User: The target is a bacterial acetyltransferase: MFDRSIRYHCVKEGELVIGSHTHVGAGTHVCARQSVLIGDNVLIAEHVTIRDQDHIFGPGLVTARSGFATAPIVIGNNVWCGAKVTVTKGVSIGDNAVIGANSVVTKDIPSEVVAAGNPAAVIREITSSNP

The starting nanobody, numbered sequentially like the target, is: QVQLQESGGGLVQAGGSLRLSCAASGSVDSILYMGWYRQAPGKQREFVAISLTTTPFYAGSVKGRFTISRDNAKNTVYLQMNSLEPEDTAVYYCNVRADGQNYWGQGTQVTVSA

The predicted pose of the binder on its target:
Amino acid sequence: MFDRSIRYHCVKEGELVIGSHTHVGAGTHVCARQSVLIGDNVLIAEHVTIRDQDHIFGPGLVTARSGFATAPIVIGNNVWCGAKVTVTKGVSIGDNAVIGANSVVTKDIPSEVVAAGNPAAVIREITSSNP
Amino acid sequence: QVQLQESGGGLVQAGGSLRLSCAASGSVDSILYMGWYRQAPGKQREFVAISLTTTPFYAGSVKGRFTISRDNAKNTVYLQMNSLEPEDTAVYYCNVRADGQNYWGQGTQVTVSA
């Protein structure tokens, strides 16, 4: 039985860094064409997609043959990324952030906040423990 | 808008050390991370090191030889480069991420002679 539930795909020129004590859930895809940096003590739940690339598209282009645009992804320490989250190219997530399940993160998330939605937005600052 | 002041480059023999610094000014309250990329002649700009608040990330090629540190009170990042090799020769660019945007310094030449 192969562990087919988690996929790391780092192309030849790409950089993928995953810190200590970081957990990655089943069915999650982490794809690095340029760079994906994930810190320590991160909880990445199941079926998350983290990709630092988009296909290039535009007028007169055939998307499948137009290559990729890339931008680095940086995820800080002690981040909790809920199930079925998508993180798109160029996103940075600050330390201690919580990303709600099913969110699509297209812009930077500050440290020490809860963010959720499609597109993800800050819901609140983390100033006390959850109940 | 963020302005960057870089310093610390130069010529050094293999095995030597240099320390780079980069001070940020302007709209600094929203800085998420600070760090360095480098570009050797004929190559693409490549990741070297980033400090996210206090957490460092290093490219595999420099880990163990380079140390990044950050003085948040001064909005300044430092790169201590030890055990330098000729392959480290490049222009080093300060990088600051703030307000969803990347800011870049003008670059500092580091040359490591055999």

Model: All structures and binding changes discussed here come from computational prediction, not laboratory measurement.

User: What does the nanobody mutation Phe57→Lys do?

Model: Phe57, in CDR2, rests against the target's Val17, Leu37, Ile38 and Gly39. Replacing it is predicted to be severely damaging. The mutant cannot be placed reliably on the target, probably because a charged side chain suits this greasy patch poorly.

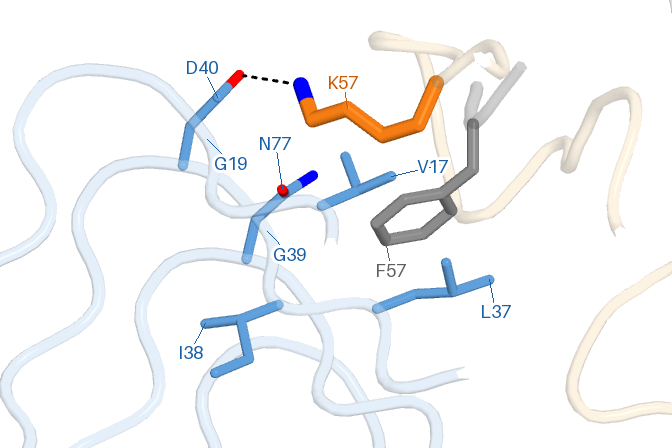
Phe57→Lys near target Val17, Leu37 and Ile38, with the old side chain gray, the new one orange and target residues blue. The close-ups each come from a single predicted structure, whose polar contacts are dashed; the text counts only contacts that most of the models share.

User: What about Tyr33→Ile, in CDR1?

Model: Tyr33 lies against target Val74. Relative to the start, isoleucine is predicted to be damaging. It still meets Val74, as the binder's Leu52 now does, so hydrophobic contact alone seems insufficient here.

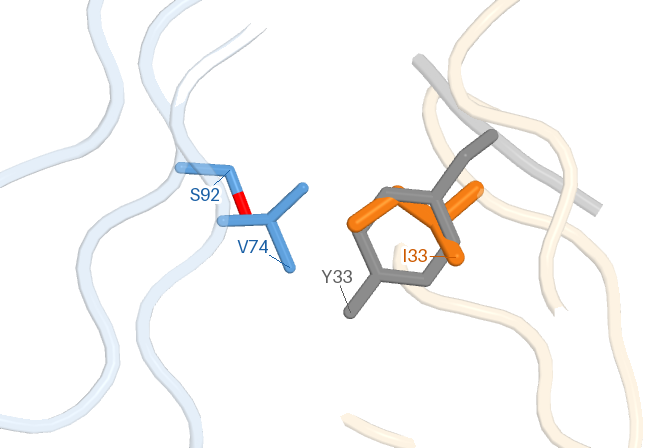
Tyr33→Ile beside target Val74 and Ser92.

User: And Tyr33→Arg?

Model: This replaces the same ring on target Val74 and is predicted to be advantageous, giving the best design so far. Arginine keeps that contact, leans on target Pro72, and hydrogen-bonds to Ser92 and the backbone of Pro72 and Gly90. Its long stem likely supplies the packing while its tip reaches several oxygen atoms.

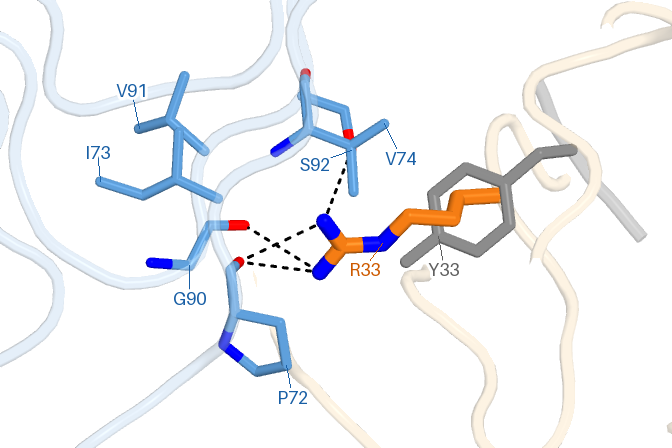
Tyr33→Arg among target Pro72, Val74, Gly90 and Ser92.

User: With Arg33 kept, how does Asn102→Arg fare?

Model: Asn102, in CDR3, only grazes target Ala71, Pro72 and Gly90. The prediction is strongly damaging. Arginine settles against Ala71, while the binder's Ile50 leaves target Val74. The larger residue may shift the nanobody, though hydrogen bonds gained elsewhere leave the cause unclear.

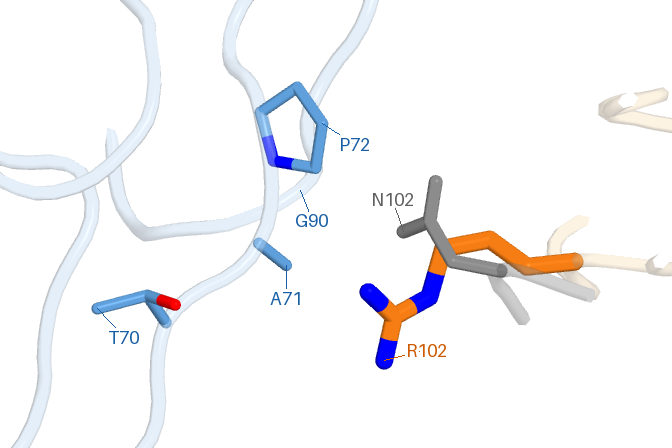
Asn102→Arg near target Ala71, Pro72 and Gly90.

User: What happens with Thr53→Glu?

Model: Thr53, in CDR2, has no consistent partner on the target. Glutamate is predicted to be advantageous and joins Arg33 in the best design so far. It hydrogen-bonds to target Ser111, plausibly thanks to its longer reach. The binder's Phe47 and Trp104 also gain contacts with target Val17 and Gln34, respectively, which may contribute.

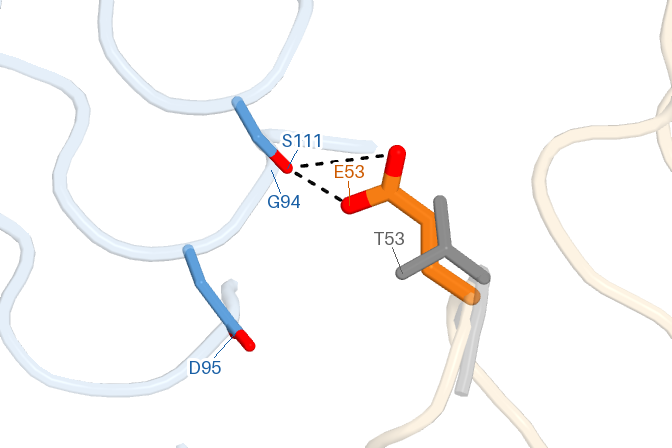
Thr53→Glu beside target Asp95 and Ser111.

User: On that design, what does Arg33→Ile do?

Model: Arg33 touches target Pro72 and Val74 and hydrogen-bonds to Ser92 and the Pro72 backbone. This mutation is predicted to be highly damaging. Only the Val74 contact survives, and the likely cost is that isoleucine's side chain cannot donate hydrogen bonds.

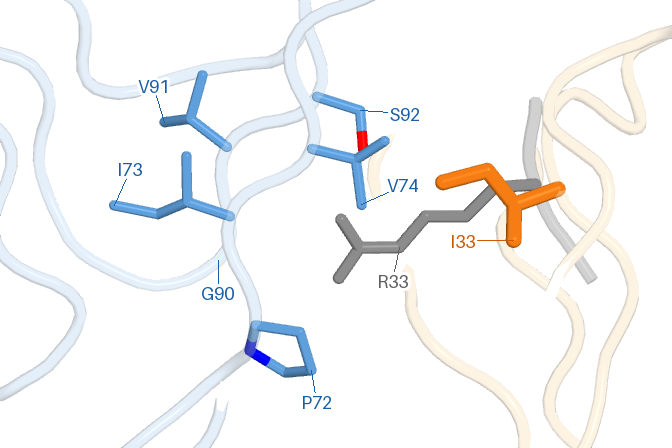
Arg33→Ile near target Pro72, Val74 and Ser92.

User: How about Leu52→Ile?

Model: Leu52, in CDR2, sits on target Val74. Its isomer is predicted to be damaging. Isoleucine still reaches Val74, but the binder's Phe57 loses target Leu37, and its Trp104 loses target Gln34. Branching next to the backbone may alter how the loop sits.

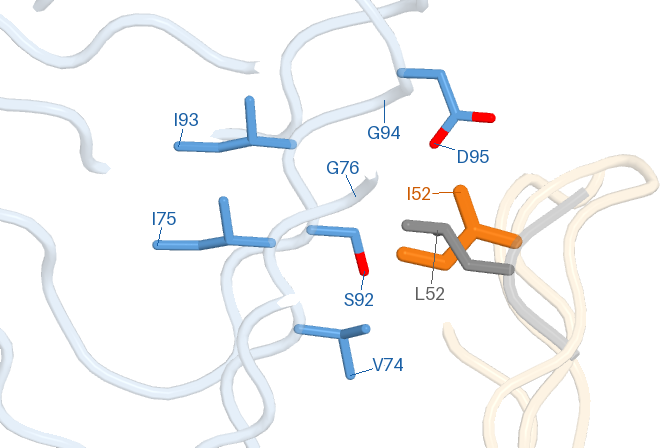
Leu52→Ile beside target Val74, Gly76 and Ser92.

User: And Leu52→Gly?

Model: This removes the side chain lying on target Val74. The loss is predicted to be tolerated, with no real change, so leucine stays. Glycine makes no lasting contact, suggesting that this packing is dispensable or is offset by the binder's Asn102 meeting target Ala71.

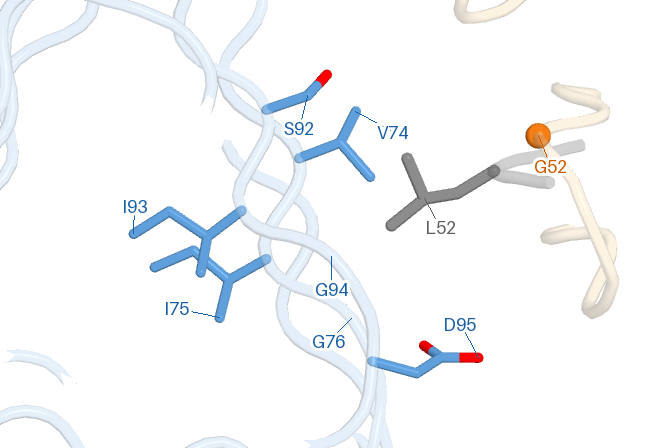
Leu52→Gly near target Val74, Gly76 and Ser92.

User: What does Arg33→Phe give?

Model: Arg33 spans target Pro72, Val74 and Ser92. A phenyl ring there is predicted to be very damaging. It touches only Val74, and the binder's neighboring Leu32 loses target Ser92 and Asp108. Aromatic bulk apparently cannot replace arginine's hydrogen bonds.

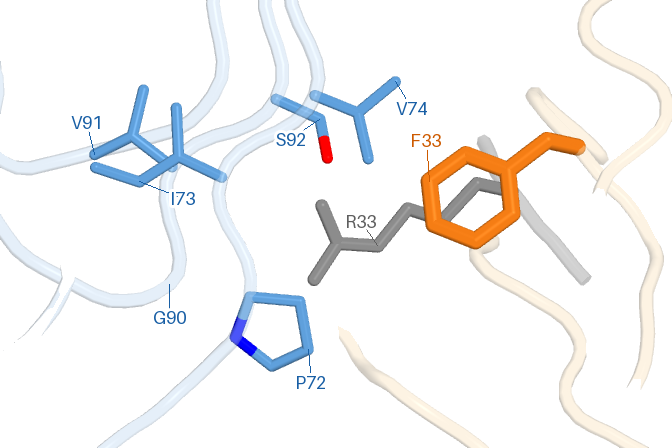
Arg33→Phe among target Pro72, Val74 and Ser92.

User: What about Ile50→Arg?

Model: Ile50, in CDR2, nestles against target Leu37 and Val74. Arginine is predicted to be severely damaging. No dependable binding arrangement emerges, probably because a long, charged residue is hard to bury against these hydrophobic side chains.

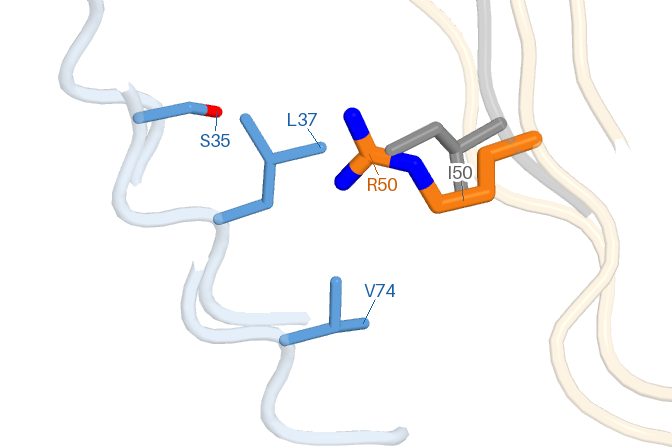
Ile50→Arg beside target Ser35, Leu37 and Val74.

User: How does Arg33→Lys compare?

Model: Arg33 covers target Val74 while bonding to Ser92 and the Pro72 backbone. Lysine is predicted to be damaging, though less so than isoleucine or phenylalanine. It merely brushes those residues. Positive charge alone seems inadequate without arginine's broad, flat group of hydrogen-bond donors.

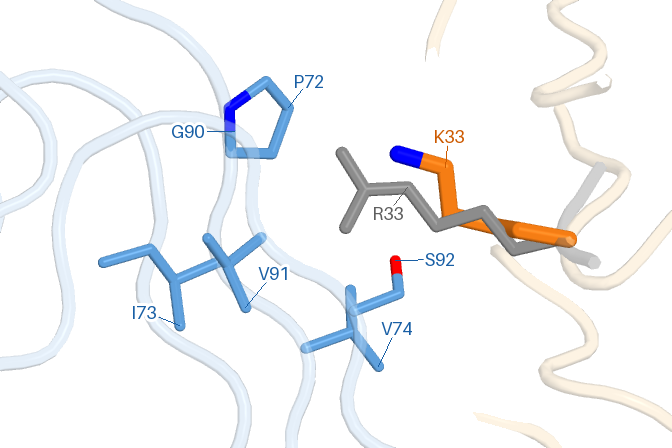
Arg33→Lys near target Pro72, Val74 and Ser92.

User: And Asn95→Tyr, in the nanobody's CDR3?

Model: Asn95 scarcely reaches target Pro72. Tyrosine is predicted to be tolerated, an essentially neutral change that is not carried forward. The ring takes over packing against Pro72 from the binder's Arg33, which gains a bond to the target's Gly90 backbone. Meanwhile, the binder's Glu53 loses target Ser111, so gains and losses may cancel.

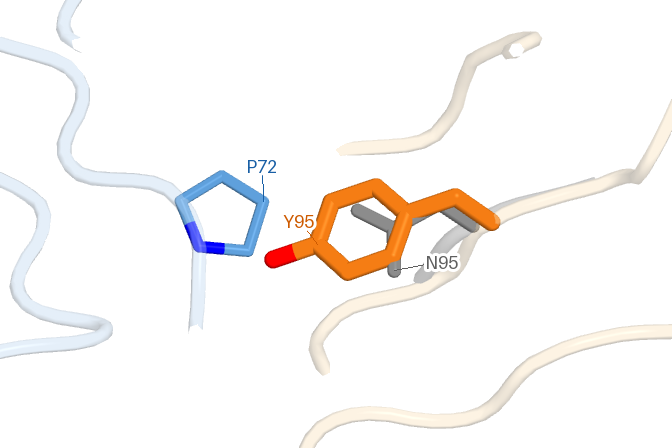
Asn95→Tyr beside target Pro72.

User: What happens with Arg33→Leu?

Model: Arg33 engages target Pro72, Val74 and Ser92. The swap is predicted to be strongly damaging. Leucine retains just Val74, and the binder's Tyr37 loses its hydrogen bond to target Ser35. The missing polar tip is again the likely problem.

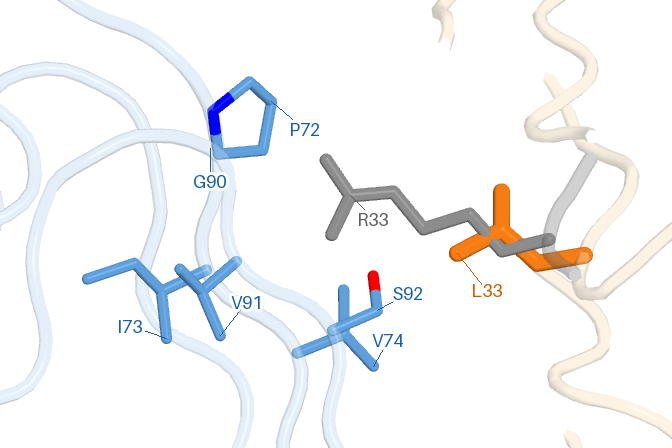
Arg33→Leu among target Pro72, Val74 and Ser92.

User: How about Leu32→Ser?

Model: Leu32, in CDR1, presses against target Ser92 and Asp108. Serine is predicted to be advantageous, making this mutant the best design so far. It hydrogen-bonds to both residues, so a small hydroxyl probably matches this polar spot better than a hydrocarbon. The binder's Arg33 also gains a bond to the target's Gly90 backbone.

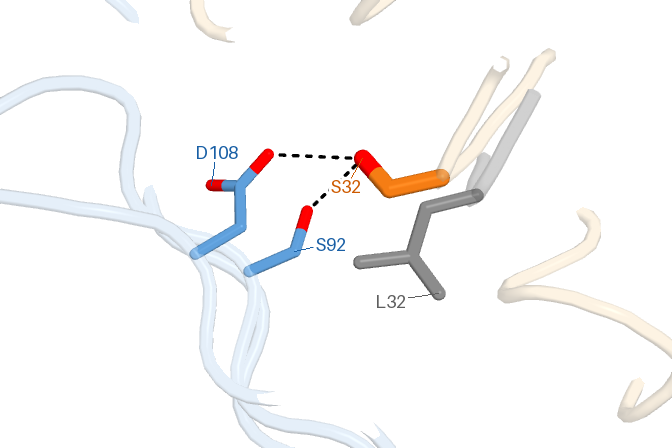
Leu32→Ser beside target Ser92 and Asp108.

User: With Ser32 in place, what does Arg33→Leu do?

Model: Arg33 now rests on target Val74 and bonds to Ser92 and the backbone of Pro72 and Gly90. Here too, leucine is predicted to be highly damaging. It keeps only Val74, and the binder's Ser32 loses its bond to target Asp108, suggesting that arginine also helps position its neighbor.

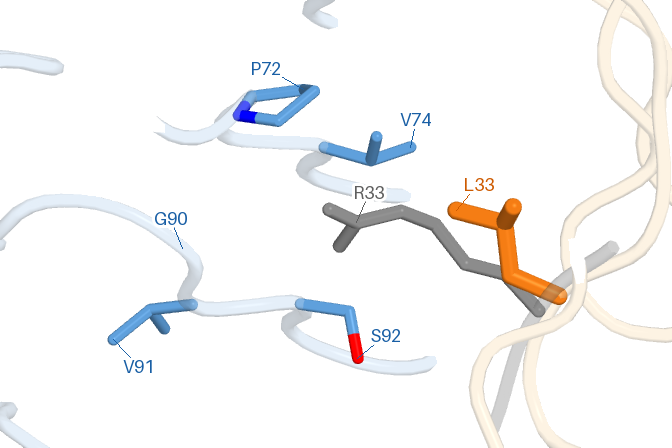
Arg33→Leu near target Pro72, Val74, Gly90 and Ser92.

User: And Leu52→Asn?

Model: Leu52 still contacts target Val74. The prediction for asparagine is severely damaging. It hydrogen-bonds to target Asp95 instead, while the binder's Thr55 loses its bond to that residue and its Glu53 loses target Ser111. Since glycine is tolerated on an earlier design, the trouble is more likely a rearranged loop than lost packing.

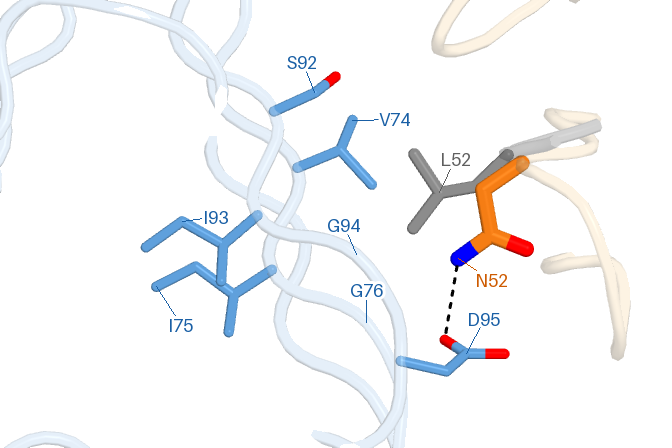
Leu52→Asn beside target Val74, Gly76 and Asp95.

User: Which design is best overall?

Model: Leu32→Ser/Tyr33→Arg/Thr53→Glu is predicted to be highly advantageous over the start, with a confidently modelled interface. Its sequence is: QVQLQESGGGLVQAGGSLRLSCAASGSVDSISRMGWYRQAPGKQREFVAISLETTPFYAGSVKGRFTISRDNAKNTVYLQMNSLEPEDTAVYYCNVRADGQNYWGQGTQVTVSA

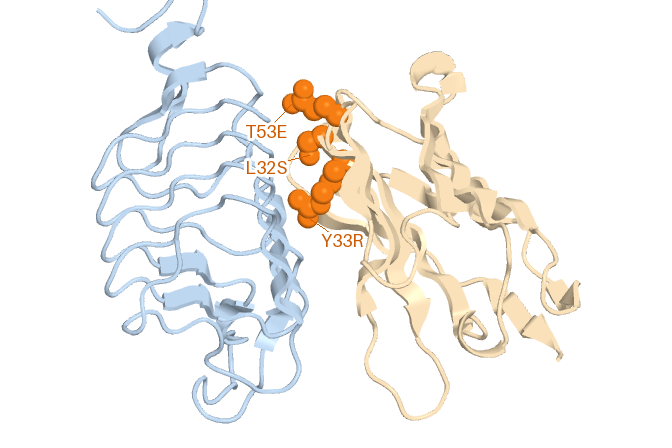
The final complex, with the target pale blue, the binder pale orange and the Leu32→Ser/Tyr33→Arg/Thr53→Glu side chains as orange spheres.

User: What does this target want from a binder?

Model: The predictions favor hydrogen bonds arranged around a hydrophobic patch. Binder position 33 prefers arginine, which covers target Val74 while reaching Ser92 and the backbone of Pro72 and Gly90. Position 32 favors a small hydroxyl facing target Ser92 and Asp108, and position 53 favors glutamate near target Ser111.

Unchanged binder residues complete the modelled interface. Arg97 forms a salt bridge with target Asp108, Thr55 bonds to target Asp95, and the framework aromatics Tyr37, Phe47 and Trp104 lie against target Ser35, Leu37 and Gln34, respectively.

The predictions also favor keeping the binder's hydrophobic Ile50 and Phe57 over introducing positive charge there. Position 52 accepts leucine or glycine, but disfavors isoleucine and especially asparagine. They likewise argue against arginine at binder position 102, and against trading Arg33 for lysine or a purely hydrophobic side chain.